Q: What is the target, and where does the binder sit?

A: It is a prolyl-tRNA editing protein from Coriobacteriia. The site is built largely from loops, with parts of helices and strands, and mixes aromatic rings, charged side chains and accessible backbone. All structures and binding effects described here are computed predictions, not measurements.

Q: The target sequence is: MGSMEGSSSLGASEKRCEQADGEAAVGAKPDGQRTWPDTHTIPGALTKADIYALLDARGIEYEAVEHPPVFSVEQADAMARLPFAEHEAKNFFLRDPKHRNYYLVTVPDHKKVDLHVVQAQFESKRLSFASEEDLAERIGIYPGAVTPFAALNAEPGSIRVALDADFRRWGWVGCHPCSNTASVHVRCEDLVALLAEAGHEVEFIEL

The starting design, a 79-residue minibinder with three helices, is: MTEQEEKNAIKILDAFSEKFNNIKLKYLKDEKVTKEDALKEAKELADKFMEVAKKVMPDNLEFFKKKAINQVESVEGVL

This is the structural model for those sequences.
């Protein structure tokens, strides 16, 4: 069980999270809500605090809940009790067999998904999960924190971004702010507009 | 890590990565597989992964512990 903190370290298979030094998440919770430091550092990638700052700067309505990383059924049950749990998403970063095309897919947490249906909607060959290295290099994220916000770390045109059409019908998305230590609830249209501003046209899929 | 240690680590990681991915696929598709089932299976696989790491590369356990946590988080992320 490792956490890490620090400013510039190489090869640190870290014991402590080095992200505890002044993250804005504490300043965003005036009711004394406990914050949780990020457990991972990816150089150059947007952090939880960066996502909060971005949402604030754009005047985007959101609700944020801080929580520990989920490693147990008990902690997963706590996620089910979020005020916006019915809009919570799960996310997959997928690749084709030649590792040429990458797909960031967001679907409702409660939904069972056949990847063949996803493949058909993209008109792609067989898709498989991208590696941990792909996550870090292509969308600046780590396992367990995958989110449509991670597309903000990606070069335009380097990935395709898809959301389940249910999110458009609901008008809301619950997802991680680039950290597995929080969840945010944002309007779907605001999320789509942010991603479009960054060069990523969201595709809506039917699952 | 030395270059040889990195090669050994990659072999261990690759051998277990496919198994973690199969847990994700099973949960995503099969209505009978619960979140509890998937997380339990992932944790058991992580324990087995750490047992292998202890035997093969005992001087690098902190690296493998981080990878095991990431793999369980990866399964959780599709829950």
């Amino acid at each position: 069980m490792g956490s890490m903190e620090g400013s510039s370290s190489l090869g640190a298979s870290e014991k402590r999270c080095e992200q505890a030094d002044g993250e804005a998440a504490v300043g965003a919770k005036p009711d004394g809500q406990r914050t949780w430091p990020d457990t991972h550092t990816i150089p150059g990638a947007l952090t939880k605090a960066d996502i909060y700052a971005l949402l604030d700067a754009r005047g985007i309505e959101y609700e944020a809940v801080e929580h520990p990383p989920v490693f147990s059924v008990e902690q997963a049950d706590a996620m089910a009790r979020l005020p916006f749990a019915e809009h919570e998403a799960k996310n997959f970063f997928l690749r084709d067999p030649k590792h040429r095309n990458y797909y960031l897919v967001t679907v409702p947490d409660h939904k069972k998904v056949d990847l063949h249906v996803v493949q058909a909607q993209f008109e792609s060959k067989r898709l498989s999960f991208a590696s941990e290295e792909d996550l870090a290099e292509r969308i600046g994220i780590y396992p367990g924190a995958v989110t449509p916000f991670a597309a903000l770390n990606a070069e335009p045109g380097s990935i395709r971004v898809a959301l389940d059409a249910d999110f458009r019908r609901w008008g809301w998305v619950g997802c991680h702010p680039c950290s597995n230590t929080a969840s945010v609830h944002v309007r779907c249209e605001d999320l789509v507009a942010l991603l479009a501003e960054a060069g990523h046209e969201v595709e809506f899929i039917e699952l | 890590m030395t270059e040889q240690e990195e090669k050994n680590a990659i072999k261990i990681l690759d051998a277990f990565s496919e198994k973690f991915n199969n847990i994700k696929l099973k949960y995503l598709k099969d209505e009978k597989v619960t979140k509890e089932d998937a997380l339990k299976e992932a944790k058991e696989l992580a324990d087995k992964f750490m047992e292998v790491a202890k035997k093969v590369m005992p001087d690098n356990l902190e690296f493998f512990k981080k990878k095991a946590i990431n793999q369980v988080e990866s399964v959780e992320g599709v829950l």

What does the binder mutation E73Q, in helix 3, do?

A: The modelled interface improves, and this candidate becomes the working design. Like the glutamate, Gln73 rests against target Phe71 and Pro143, although a hydrogen bond to target Asn180 is lost. A neutral amide may be easier to bury beside these nonpolar rings than a charged carboxylate.

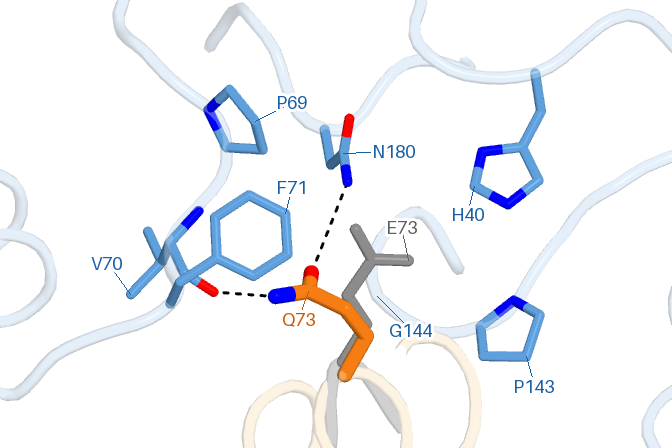
E73Q, with the old side chain gray, the new one orange and target residues, including Phe71, Pro143 and Asn180, blue. Each close-up shows one of several predicted models, with close polar atoms joined by dashes; the discussion ignores those that don't recur across predictions.

Q: What about L79F, at the binder's C-terminus?

A: Predicted binding is essentially unchanged, so Leu79 stays. The leucine only grazes target Lys90 and Asp109, whereas phenylalanine lies against Lys90. That closer contact apparently adds little.

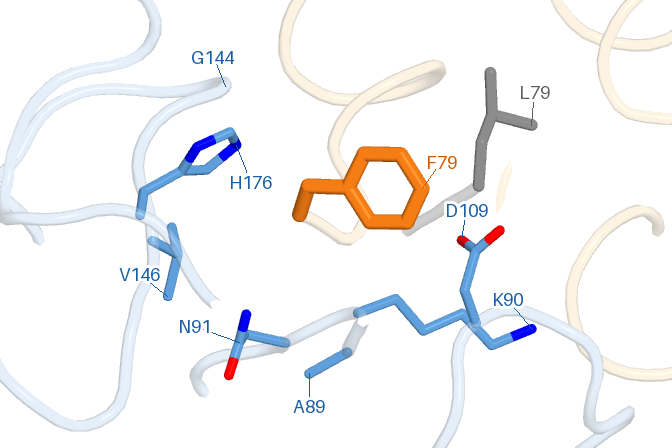
L79F near target Lys90 and Asp109, with the old binder laid onto the new pose.

Q: How does K43Y+K65E, in helices 2 and 3, fare?

A: It is superior by the score, and both mutations are carried forward. Binder Tyr43 keeps the lysine's hydrogen bond to the backbone of target Phe71 and adds packing against that residue. Binder position 65 has no steady target contact before or after. Elsewhere, binder Val78 picks up contact with target Phe92, while binder Asn70 loses its hydrogen bond to target His40. The aromatic packing is a plausible cause, but neither mutation is tested alone.

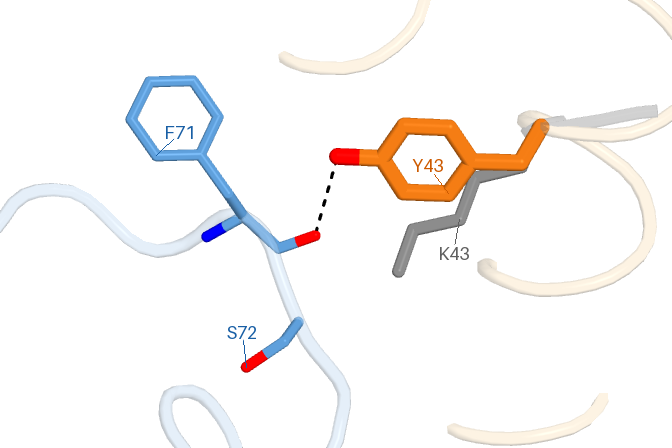
K43Y beside target Phe71 and Ser72.

Q: What happens with N21V+D30G, in helix 1 and the following loop?

A: The pair is predicted to destabilize the complex greatly and is dropped. In the working design, binder Asn21 lies against target Phe129, and the backbone of binder Asp30 hydrogen-bonds to target Lys112. The candidate cannot be placed reliably, so its contacts are unknown. Valine is a modest helix former and glycine loosens loops, so either could disturb this region.

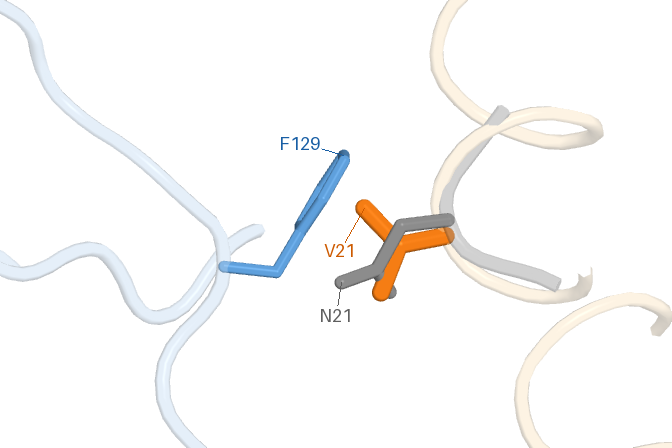
N21V near target Phe129, with the variant laid onto the earlier design's pose.

Q: And K66Q, in helix 3?

A: The candidate is about level by the score and is not adopted. Binder Lys66 has no steady partner, and glutamine merely brushes target His40. Binder Asn70 also loses its packing against target Pro143, with little net effect.

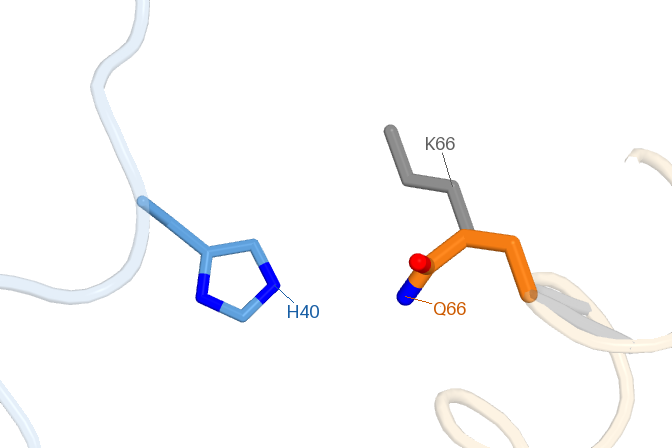
K66Q near target His40, with the old binder laid onto the new pose.

Q: What comes of L25P+K67Y, in helices 1 and 3?

A: It is expected to hurt badly, and the working design stands. Binder Leu25 normally nestles against target Leu115 and Phe129, while binder Lys67 forms salt bridges with target Glu132 and Glu133. No trustworthy arrangement emerges for the candidate. Proline could break the helix and tyrosine removes the positive charge, but their shares of the damage cannot be separated.

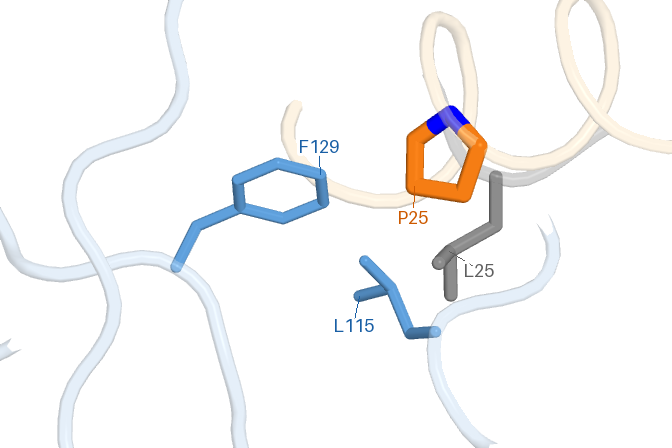
L25P near target Leu115 and Phe129, with the variant superimposed on the earlier pose.

Q: How about Y27R+Y43A, in helices 1 and 2?

A: The modelled interface deteriorates sharply, so neither is kept. Binder Arg27 retains the backbone hydrogen bond to target Lys112 and gains a salt bridge to target Asp109, but it also approaches the positive charge of target Lys90. Binder Ala43 loses both the hydrogen bond and the packing with target Phe71. The binder shifts, gaining some nonpolar contacts but losing others, including the salt bridge from its Lys67 to target Glu133. Both repulsion and the loss of Tyr43 may contribute.

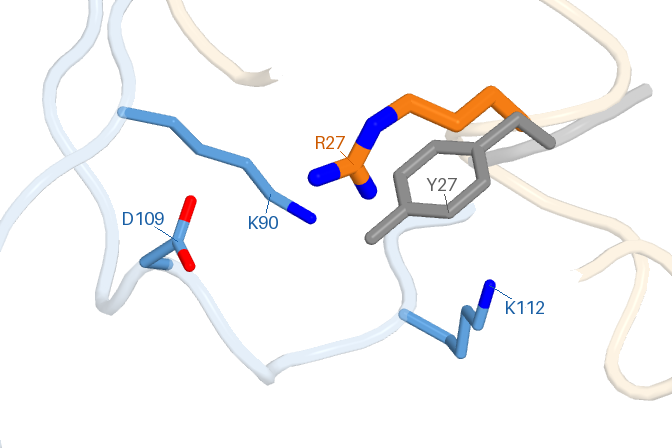
Y27R among target Lys90, Asp109 and Lys112.

Q: What does L28K, in helix 1, do?

A: Predicted binding is greatly reduced, and Leu28 is retained. This leucine packs against target Phe92 and Phe129, and its backbone hydrogen-bonds to that of target Val113. With lysine, the binder's placement becomes uncertain. The likely reason is the cost of putting a charge between two aromatic side chains, away from water.

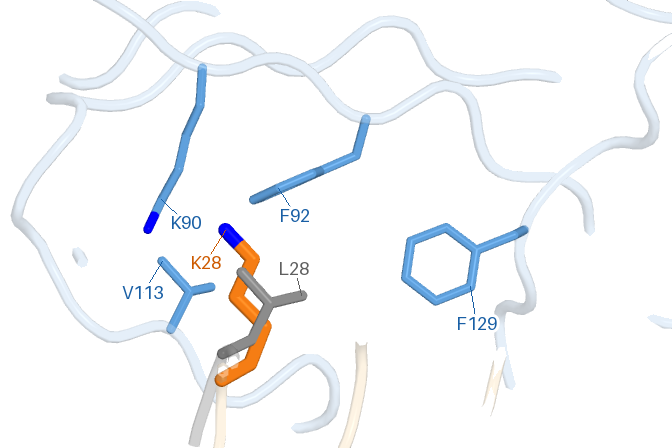
L28K near target Phe92, Val113 and Phe129, with the variant laid onto the earlier pose.

Q: What about E76L+G77E, neighbors in helix 3?

A: Together they are predicted to stabilize the complex, and both join the working design. Binder Leu76 keeps the contact with target Val70 and extends it to Phe71. Where binder Gly77 only skims the surface, Glu77 hydrogen-bonds to the backbone of target Gly144, Ala145 and Val146. Such a run of backbone NH groups can cradle a carboxylate, while leucine suits a nonpolar patch, so either mutation could be responsible.

The pose also shifts. Binder Val78 gains a backbone hydrogen bond to target Lys90 and packing against target Phe129. Binder Leu28 loses its backbone bond to target Val113, and binder Glu31 its packing against target Lys112.

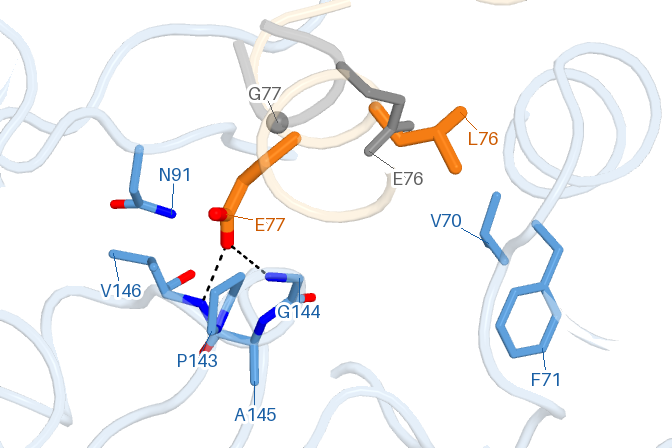
E76L+G77E with target Val70, Phe71, Gly144, Ala145 and Val146.

Q: How does K66Q behave in this background?

A: It is expected neither to help nor to hurt, so Lys66 remains. The pose shifts and glutamine now hydrogen-bonds to target His40, where lysine has no steady contact. The new bond may only repay the cost of displacing water.

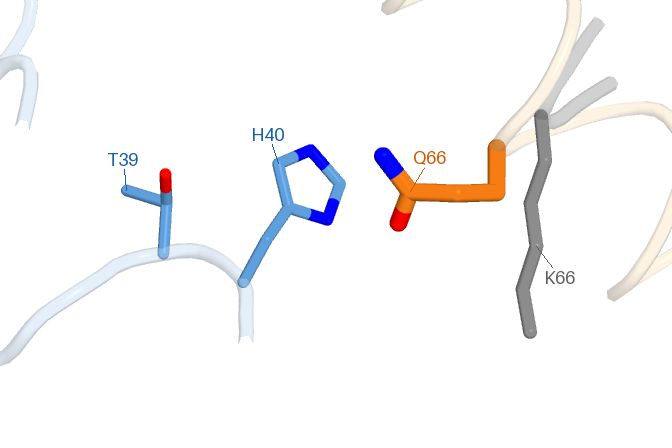
K66Q beside target Thr39 and His40.

Q: And N8E, early in helix 1?

A: Predicted binding stays about the same, and the mutation is left out. Neither side chain has a lasting contact with the target. The binder shifts and its Ile69 meets target Glu14, without evident benefit.

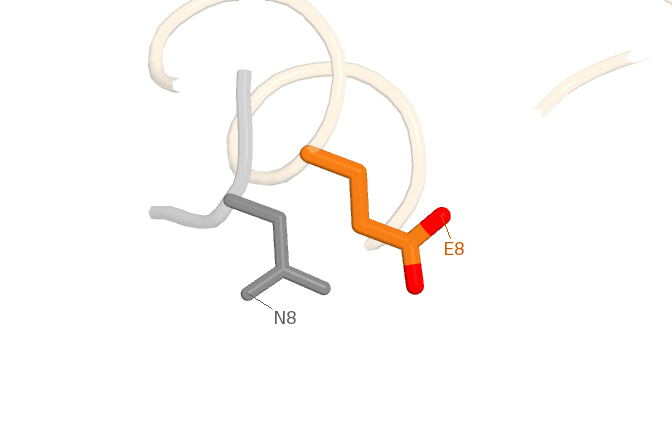
N8E, with no target residue close enough to be drawn.

Q: What is the effect of K19L+N21D, both in helix 1?

A: By the score it roughly ties with the working design, which stays. Binder position 19 has no steady target contact either way, and binder Asp21 lies against target Phe129 as asparagine does. As the pose shifts, binder Leu25 parts from target Leu115 and binder Val78 from target Phe129, losses that seem tolerable.

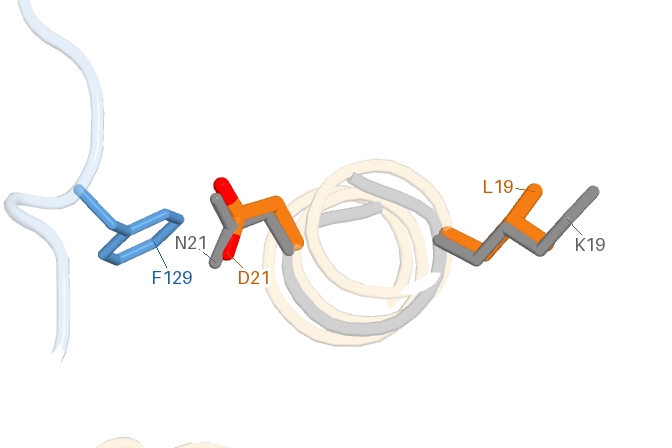
K19L+N21D, shown with target Phe129.

Q: How does K24L+E31K, in helix 1 and the following loop, compare?

A: It is inferior by the score and is set aside. Binder position 24 still packs against target Phe129, and binder position 31 still only grazes target Lys112. In the shifted pose, binder Asn21 and Leu25 lose their packing, while binder Leu28 gains contact with target Leu115 and Phe129. That rearrangement, or the added positive charge near target Lys112, may be to blame, but the contacts do not settle it.

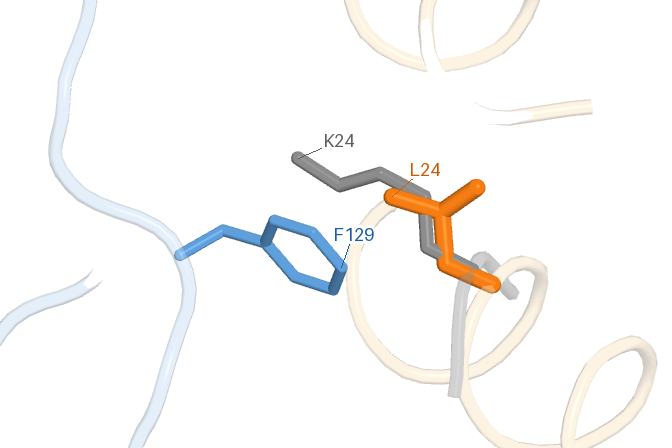
K24L beside target Phe129.

Q: What about combining N21D+K66Q?

A: The modelled interface is about as good as before, and neither is adopted. Binder Asp21 maintains the contact with target Phe129, while binder Gln66, like the lysine, finds no steady partner. The pose shifts, again separating binder Leu25 from target Leu115 and binder Val78 from target Phe129.

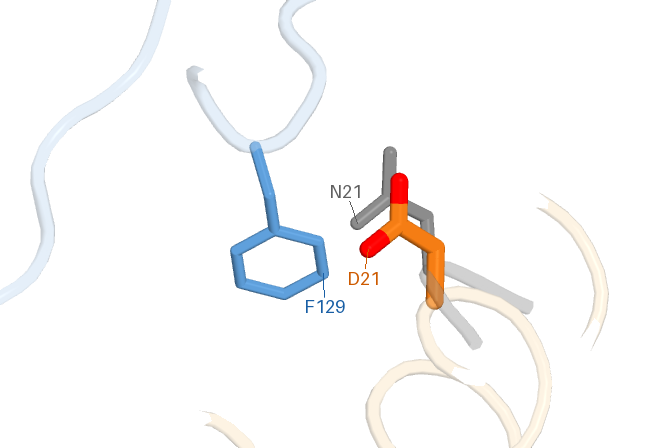
N21D from the paired mutations, beside target Phe129.

Q: And N21D alone?

A: Predicted binding is effectively unchanged, so Asn21 stays. Aspartate preserves the packing against target Phe129, although binder Val78 loses its contact with that ring. The similar shapes of asparagine and aspartate may matter more here than charge.

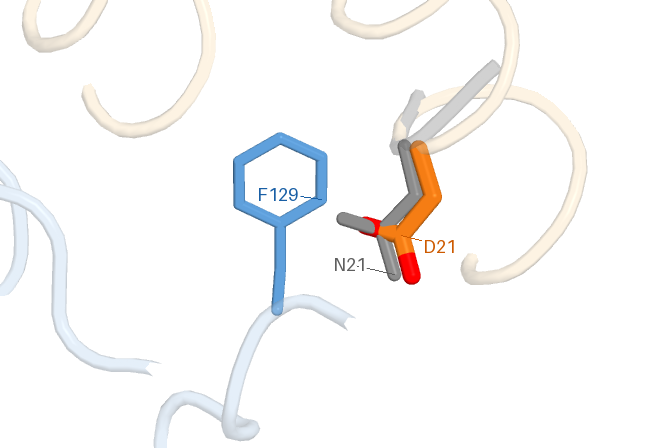
N21D beside target Phe129.

Q: Which design is best overall?

A: The one carrying K43Y+K65E+E73Q+E76L+G77E. It is far superior to the start by the score, and its interface is predicted with confidence.

Its sequence is: MTEQEEKNAIKILDAFSEKFNNIKLKYLKDEKVTKEDALKEAYELADKFMEVAKKVMPDNLEFFEKKAINQVQSVLEVL

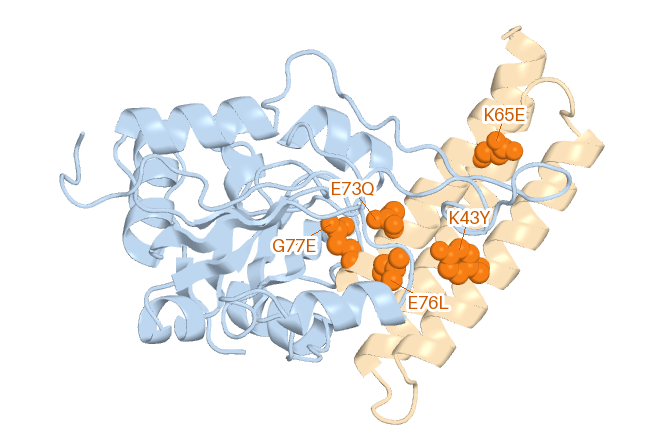
The whole final complex, with the target pale blue, the binder pale orange and side chains that differ from the start as orange spheres.

Q: What does this target want from a binder?

A: The predictions favor covering two nonpolar patches. Target Phe92, Leu115 and Phe129 take hydrophobic side chains from binder Leu25, Leu28 and Val78, with the clearest evidence for Leu28. The area around target Val70, Phe71 and Pro143 suits uncharged partners: binder Gln73, and probably Tyr43 and Leu76, which each arrive with another mutation.

Around these patches, the favored design places its Glu77 against the backbone of target Gly144 to Val146, pairs its Lys67 with target Glu132 and Glu133, and offers backbone groups at positions 27, 30 and 33 to target Lys112. The substitutions at binder positions 8, 19, 66 and 79 make little predicted difference, as does N21D.

The predictions argue most directly against lysine at binder position 28. Less certainly, because the evidence comes from pairs, they disfavor proline within helix 1, glycine in the following loop, stripping the ring from position 43, and adding positive charge near target Lys90 or Lys112.